# Side-chain replacements in a nanobody against SUVR2

## The starting interface

The starting design was a 119-residue nanobody modelled against a largely helical site on the inactive histone-lysine N-methyltransferase SUVR2 from Pentapetalae, possibly a single domain of that protein. Every structure and effect described here was computed, and none comes from a binding measurement.

Target sequence: MNKKETKTRVANAFRAMKAIGISEDKVKPVLKSLLILYDKNWALIEEENYRALADAIFERDELEAAEQSKKKIVNSQTTIRKKQPRQLKSLSGR

Starting nanobody: QVQLVESGGGLVQAGGSLRLSCAASGITSSIFDMGWYRQAPGKERELVAGIRMSRDRTYYADSVKGRFTISRDNAKNTVYLQMNSLKPEDTAVYYCAALDLRADPEMYWGQGTQVTVSS

Structure prediction before any mutation:
């Protein structure tokens, strides 16, 4: 797939997500990860009107909301601290 | 963090079957998708099959459709790849992978299990 086709497919994904209220900033990191997961197979991303992309973003938002609820409880009991998520890179494929 | 452990590889004759297992441990509640990839000598790693955890949506590479079946066991956070009608072309190291949805979505990989199909 050439760069022109890739730019078009990325733009279509952003447009589809914007239509259901999802900002580009939320789409970018998830789309990048799905392209790695699906070995750049855009058909798996595009099927069912970008269902995989929407589901992944929604589930990520649910996880973030749950994490903020935990942090609110901790902050009420201790001094205010910024959340420092640990970035642990898994083994990449060899 | 997520740890993935594959098992079930080995040597089998063409036409035979193997069942691969991938057990996920650690913090697994944020795993979106688990899948199997393979890499033959001198070739790039390729997707074989996968399953989206939230919907049990399965998908397969064309080369394995009808011969391989992916499934899972939620109670053990384990996915399985049933490999039937094996061909010498299926010879490869098979890797399990998972997509974790935490703040910066990240792929986790197992160490791989060898599958060798003799003619």
């Amino acid at each position: 797939m050439n760069k022109k086709e890739t730019k078009t497919r990325v733009a279509n994904a952003f447009r589809a997500m914007k239509a259901i209220g999802i900002s580009e900033d939320k789409v970018k990191p998830v789309l990048k990860s799905l392209l790695i997961l699906y070995d750049k197979n855009w058909a798996l991303i595009e099927e069912e009107n970008y269902r995989a992309l929407a589901d992944a973003i929604f589930e990520r938002d649910e996880l973030e909301a749950a994490e903020q609820s935990k942090k609110k409880i901790v902050n009420s009991q201790t001094t205010i601290r910024k959340k420092q998520p640990r970035q642990l890179k898994s083994l990449s494929g060899r | 963090q997520v740890q993935l452990v594959e098992s079930g590889g080995g040597l089998v004759q063409a036409g035979g079957s193997l069942r691969l297992s991938c057990a996920a441990s650690g913090i697994t509640s944020s795993i979106f998708d688990m899948g199997w990839y393979r890499q033959a000598p001198g070739k790039e790693r390729e997707l074989v099959a996968g399953i989206r955890m939230s919907r049990d949506r399965t998908y397969y590479a064309d080369s394995v459709k009808g011969r391989f079946t992916i499934s899972r066991d939620n109670a053990k956070n384990t996915v399985y790849l049933q490999m039937n009608s094996l061909k010498p072309e299926d010879t490869a190291v098979y890797y399990c992978a998972a997509l974790d949805l935490r703040a910066d979505p990240e792929m986790y990989w197992g160490q791989g299990t060898q599958v060798t199909v003799s003619s």

Residues are numbered sequentially along each chain, without an antibody numbering scheme. Binder F32 in CDR1 lay against target L34, A52, D55, A56 and E59. Target L37 and Y38 were surrounded by binder D33, Y59, L99 and M107 and the framework residues Y37 and L47. CDR2 faced a mostly acidic surface that included target E48, D55 and E59, while the CDR3 backbone formed hydrogen bonds with target S33 and R60.

Each candidate was made from, and compared with, the best design so far, called the reference.

## CDR2 and the surface around target D55

The CDR2 replacement R52I was expected to reduce affinity. The arginine had rested on target A52 and formed a salt bridge with target D55, whereas the isoleucine candidate could not be placed reliably. A branched hydrocarbon cannot pair with a carboxylate, which may explain the loss.

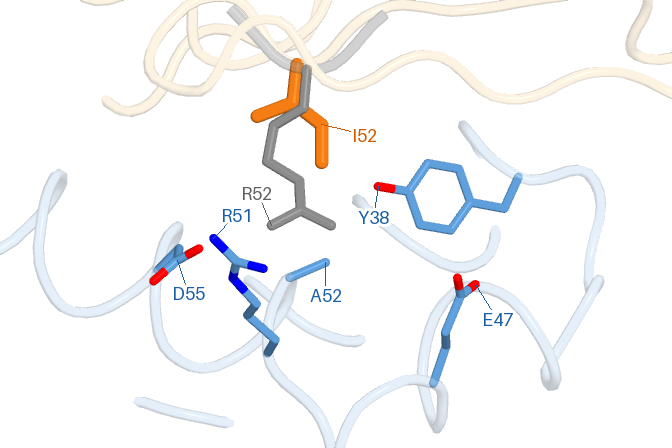
R52I near target A52 and D55, with the old side chain in gray, the new one in orange and target residues in blue. The close-ups each come from a single predicted structure, whose polar contacts are dashed; the description keeps to bonds found in a majority of the models.

With R52S, affinity was expected to fall sharply, and the binding orientation was again uncertain. Serine is polar, but probably too short to replace either the packing or the charge pairing of arginine.

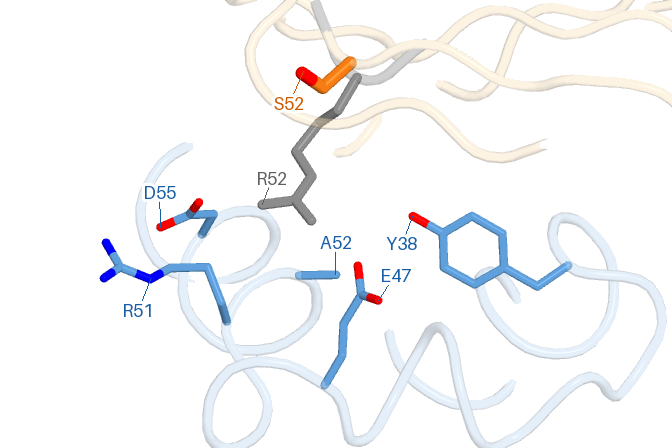
R52S laid onto the reference pose, near target R51, A52 and D55.

Combining S54D and Y59G in CDR2 with Y108F in CDR3 was expected to reduce affinity greatly. No dependable pose emerged. Aspartate put a negative charge where binder S54 had hydrogen-bonded to target E59, and glycine removed the ring that had covered target Y38 and L44. Binder Y108 had made no stable contact. The first two changes are plausible causes, although neither was tested alone.

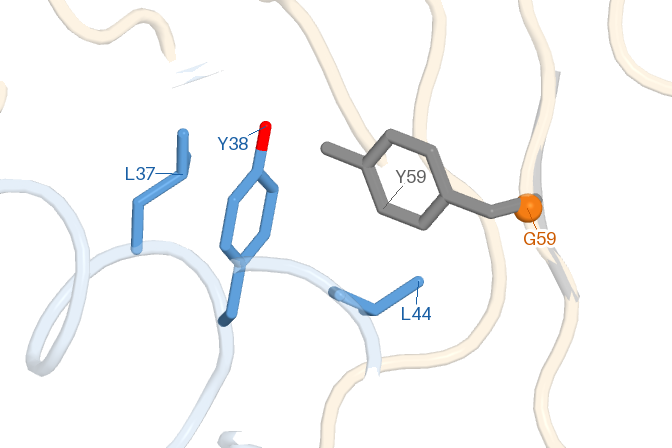
Y59G laid onto the reference pose, beside target L37, Y38 and L44.

R52Y was also expected to lower affinity, and its model was too uncertain to assign contacts. In this setting, a large side chain with a hydroxyl apparently could not make up for the salt bridge to target D55.

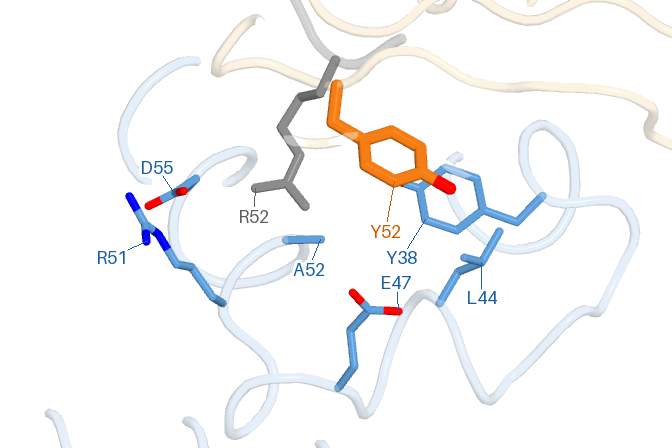
R52Y among target Y38, L44, A52 and D55.

Further along CDR2, R55H was expected to leave affinity about the same. Binder R55 had paired with target D55 but also lay against the positively charged target R51. Histidine only grazed both, so the loss of an attraction may have been offset by relief from a repulsion.

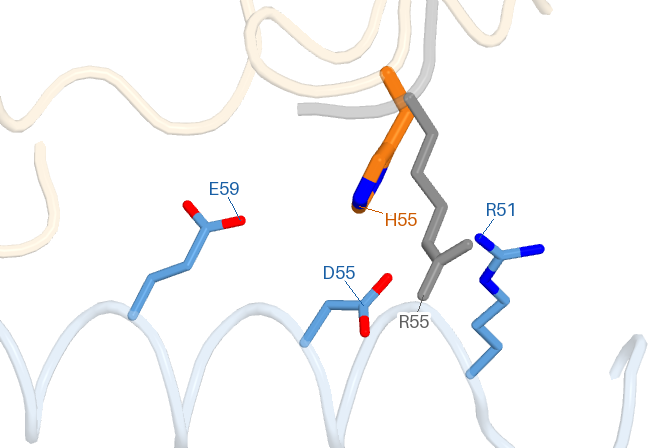
R55H beside target R51, D55 and E59.

## The CDR3 flank and its neighbouring loops

Little change in affinity was expected from Y108H. Neither ring held a lasting contact with the target, which suggested that this CDR3 position lay outside the working interface.

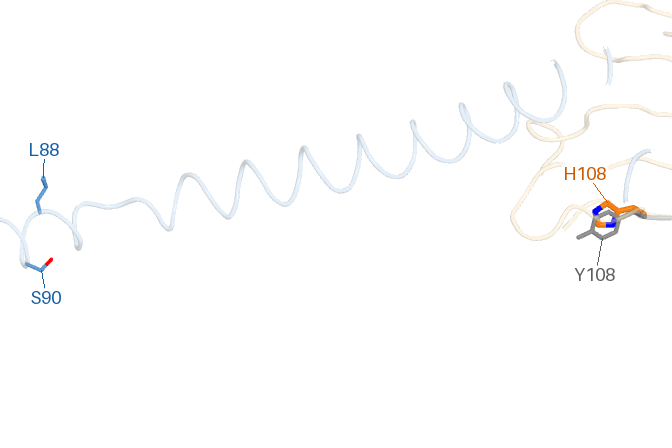
Y108H with target L88 and S90.

Together, R52Y, R55V and Y108L were expected to keep affinity near that of the reference. Binder Y52 now hydrogen-bonded to target Y38 and packed on target A52, while binder V55 and L108 made no persistent contact. Elsewhere, binder Y37 gained a hydrogen bond to the backbone of target I36, R57 reached target E47, and L99 moved from target S33 to L34. The bond from binder S54 to target E59 disappeared. Since R52Y alone had been unfavourable, its effect seemed to depend on the accompanying replacements.

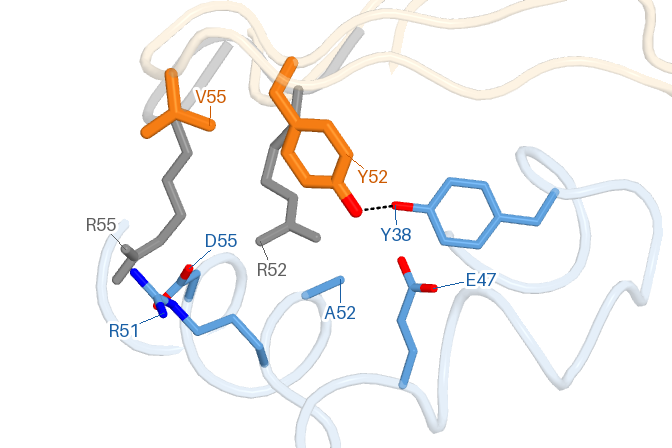
R52Y and R55V near target Y38, R51, A52 and D55.

A large reduction in affinity was expected from S29I, Y59W and M107G, one replacement in each CDR. Binder S29 had only brushed target L63, Y59 had packed against target Y38 and L44, and M107 had covered target L37. The candidate had no convincing pose. Enlarging one packing residue while stripping away another may have disrupted the hydrophobic patch, but the individual effects could not be separated.

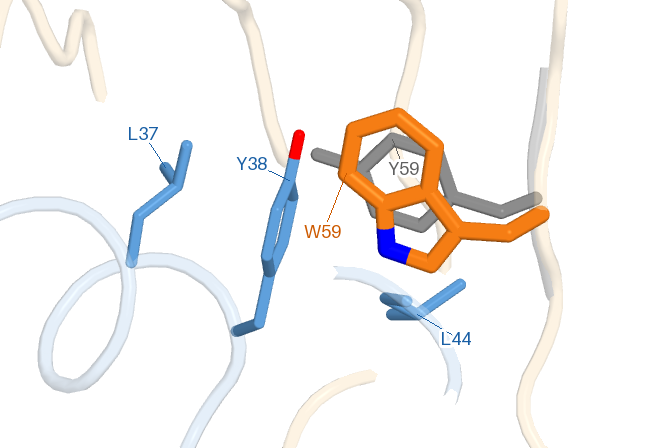
Y59W laid onto the reference pose, next to target L37, Y38 and L44.

## The helix bearing target R51 and E59

S54R in CDR2 was expected to enhance affinity, and it became the reference. The serine's hydrogen bond to target E59 gave way to packing by the longer arginine. Binder R52 gained a salt bridge to target E59 and shifted its packing from target A52 to D55, while binder D33 lost its hydrogen bond to target Y38. Added positive charge probably suited this acidic face.

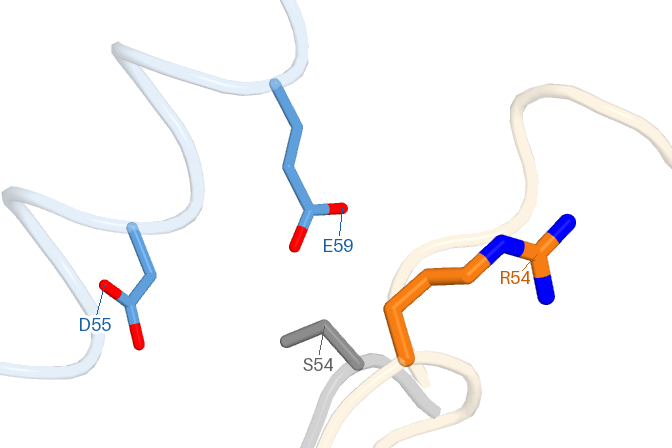
S54R beside target D55 and E59.

In CDR1, F32W was expected to reduce affinity markedly. Phenylalanine had contacted target L34, D55, A56 and E59, but tryptophan retained only A56, and binder L101 lost its own packing on that alanine. The larger ring seemed unable to settle into the same space.

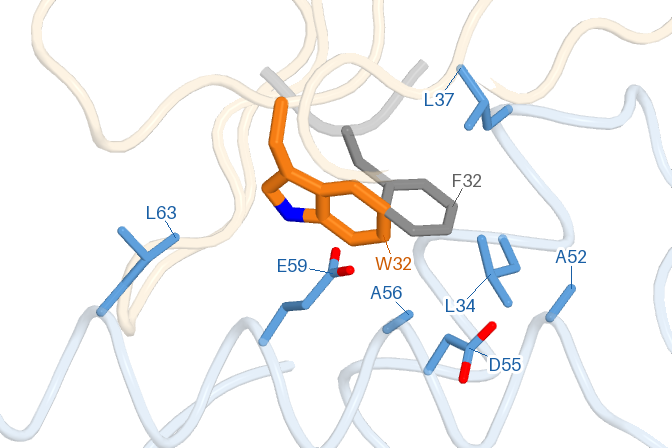
F32W among target L34, D55, A56 and E59.

The charge reversal R55E was expected to make little difference to affinity. In this reference, binder R55 sat close to the like charge of target R51. Glutamate turned that encounter into a salt bridge but came near the acidic target D55. With both charges nearby, neither sign appeared to have a clear advantage.

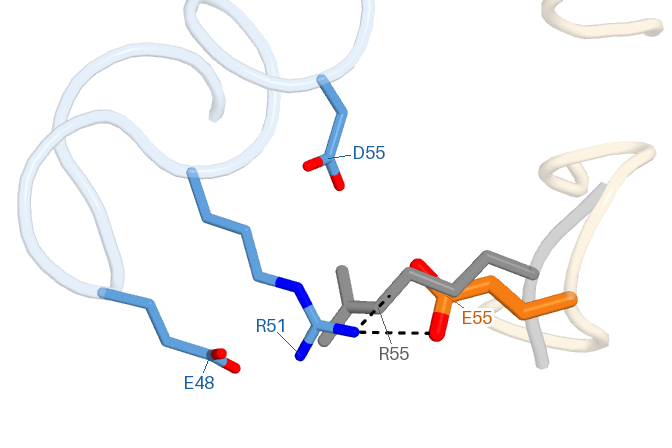
R55E near target E48, R51 and D55.

## The patch at target L37 and Y38

On its own, Y59W was expected to reduce affinity. Tryptophan still packed on target Y38 and L44, binder D33 and R52 gained hydrogen bonds to target Y38, and binder Y37 packed on target L37. However, binder R52 lost its packing on target D55 and its salt bridge to target E59. The bulkier ring may have rearranged CDR2 at the expense of more valuable interactions.

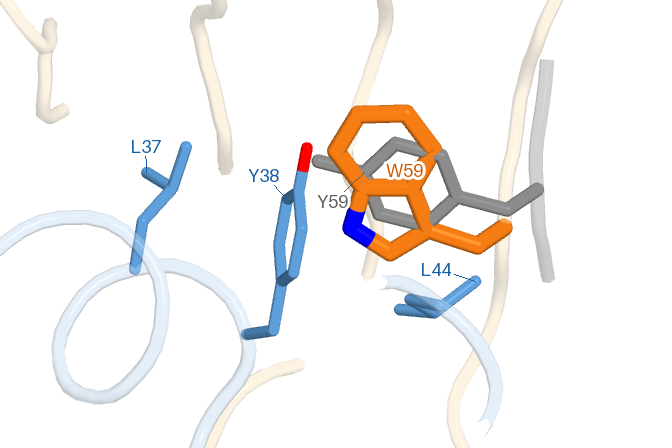
Y59W against target L37, Y38 and L44.

The combination of D33E in CDR1, D56G in CDR2 and E106I in CDR3 was expected to enhance affinity, and all three were carried forward. Binder E33 kept the aspartate's packing on target L37 and added both packing and a hydrogen bond with target Y38, plausibly through its extra methylene. Binder positions 56 and 106 had no stable contacts before or after, although removing their negative charges could have helped near an acidic surface. No single replacement could be credited.

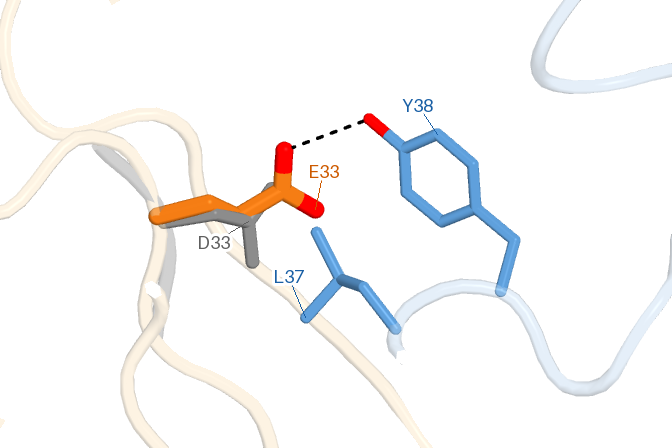
D33E beside target L37 and Y38.

## CDR2 and CDR3 along the target helix

Introduced into this reference, R52I was expected to reduce affinity greatly. The arginine had packed and paired with target D55, whereas isoleucine scarcely reached target D55 or E59. The nanobody shifted: binder R54 lost its salt bridge to target E59, and binder R55 lost its contacts with target E48 and R51, although binder R57 came to rest on R51. This suggested that binder R52 helped to position its neighbours.

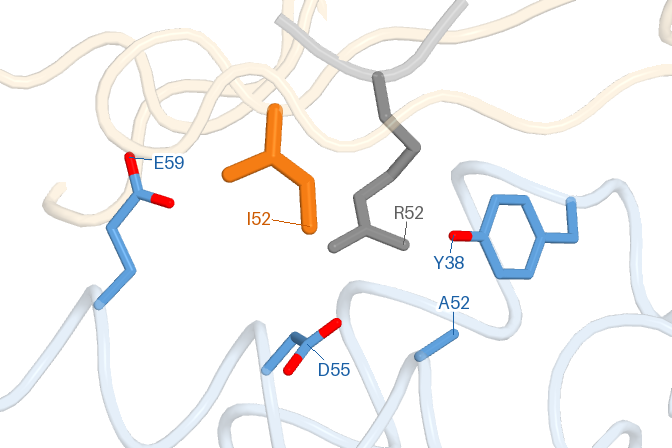
R52I near target Y38, A52, D55 and E59.

A103P in CDR3 was expected to enhance affinity and was adopted into the reference. The alanine had by then only skimmed target R60 and E64, while the proline formed a backbone hydrogen bond with R60. Binder L101 gained a backbone bond to the same arginine and binder R102 packed on target L63 and E64, although binder Y59 lost contact with target Y38. Proline restricts backbone rotation and may have held the loop in a shape that fitted the helix.

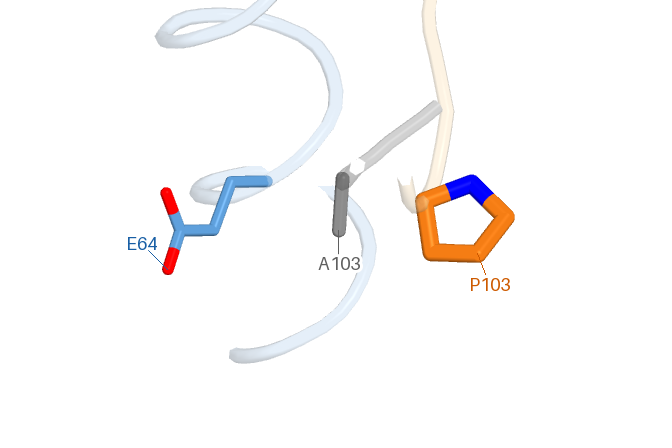
A103P with target E64.

Making R52H, R57P and Y59P together in CDR2 was expected to cause a steep fall in affinity, and the complex could not be modelled with confidence. Previously, binder R52 had formed salt bridges with target D55 and E59, R57 had paired with target E47, and Y59 had packed on target L44. The loss of these side chains, backbone strain from the prolines, or both could have been responsible.

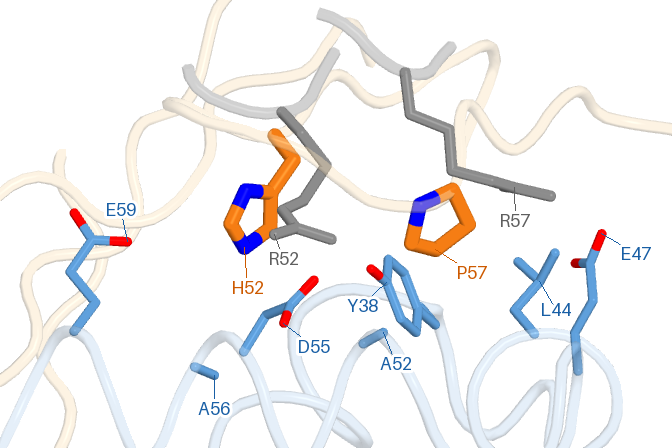
R52H and R57P near target E47, D55 and E59.

## What the target surface favoured

The best design overall carried D33E, S54R, D56G, A103P and E106I. Its interface was modelled with confidence, and it was expected to have much higher affinity than the starting nanobody.

Final nanobody: QVQLVESGGGLVQAGGSLRLSCAASGITSSIFEMGWYRQAPGKERELVAGIRMRRGRTYYADSVKGRFTISRDNAKNTVYLQMNSLKPEDTAVYYCAALDLRPDPIMYWGQGTQVTVSS

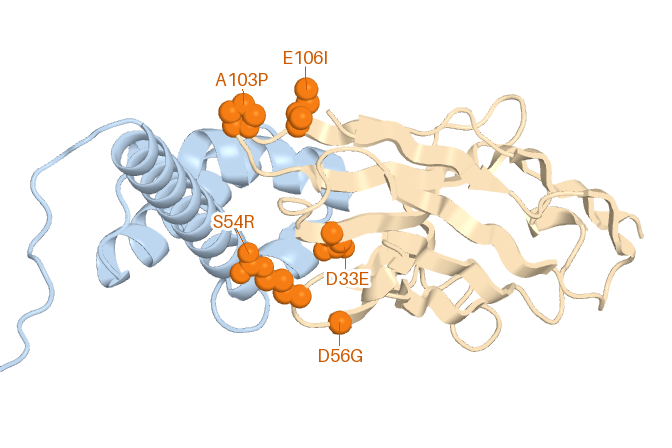
The whole final complex, with the target in pale blue, the binder in pale orange and side chains that differ from the start as orange spheres.

The predictions favoured long, positively charged side chains opposite the target's acidic face. Binder R52 paired with target D55 and E59, and binder R54 with target E59 and E62. Binder position 55, between opposite charges, was more permissive, as was the non-contacting position 108.

Packing favoured a close fit over bulk, with phenylalanine at binder position 32 and tyrosine at 59. Around target L37 and Y38, the preferred design used binder E33, introduced alongside the loss of two other acidic side chains, and retained binder Y37, L47, L99 and M107. In CDR3, proline at 103 was favoured, with the loop backbone bonded to target R60.

The predictions argued against tryptophan at binder positions 32 or 59 and against replacing R52 on its own with an uncharged residue. They also disfavoured the combinations that included aspartate at 54, glycine at 59 or 107, or prolines at 57 and 59, although these replacements were never assessed individually.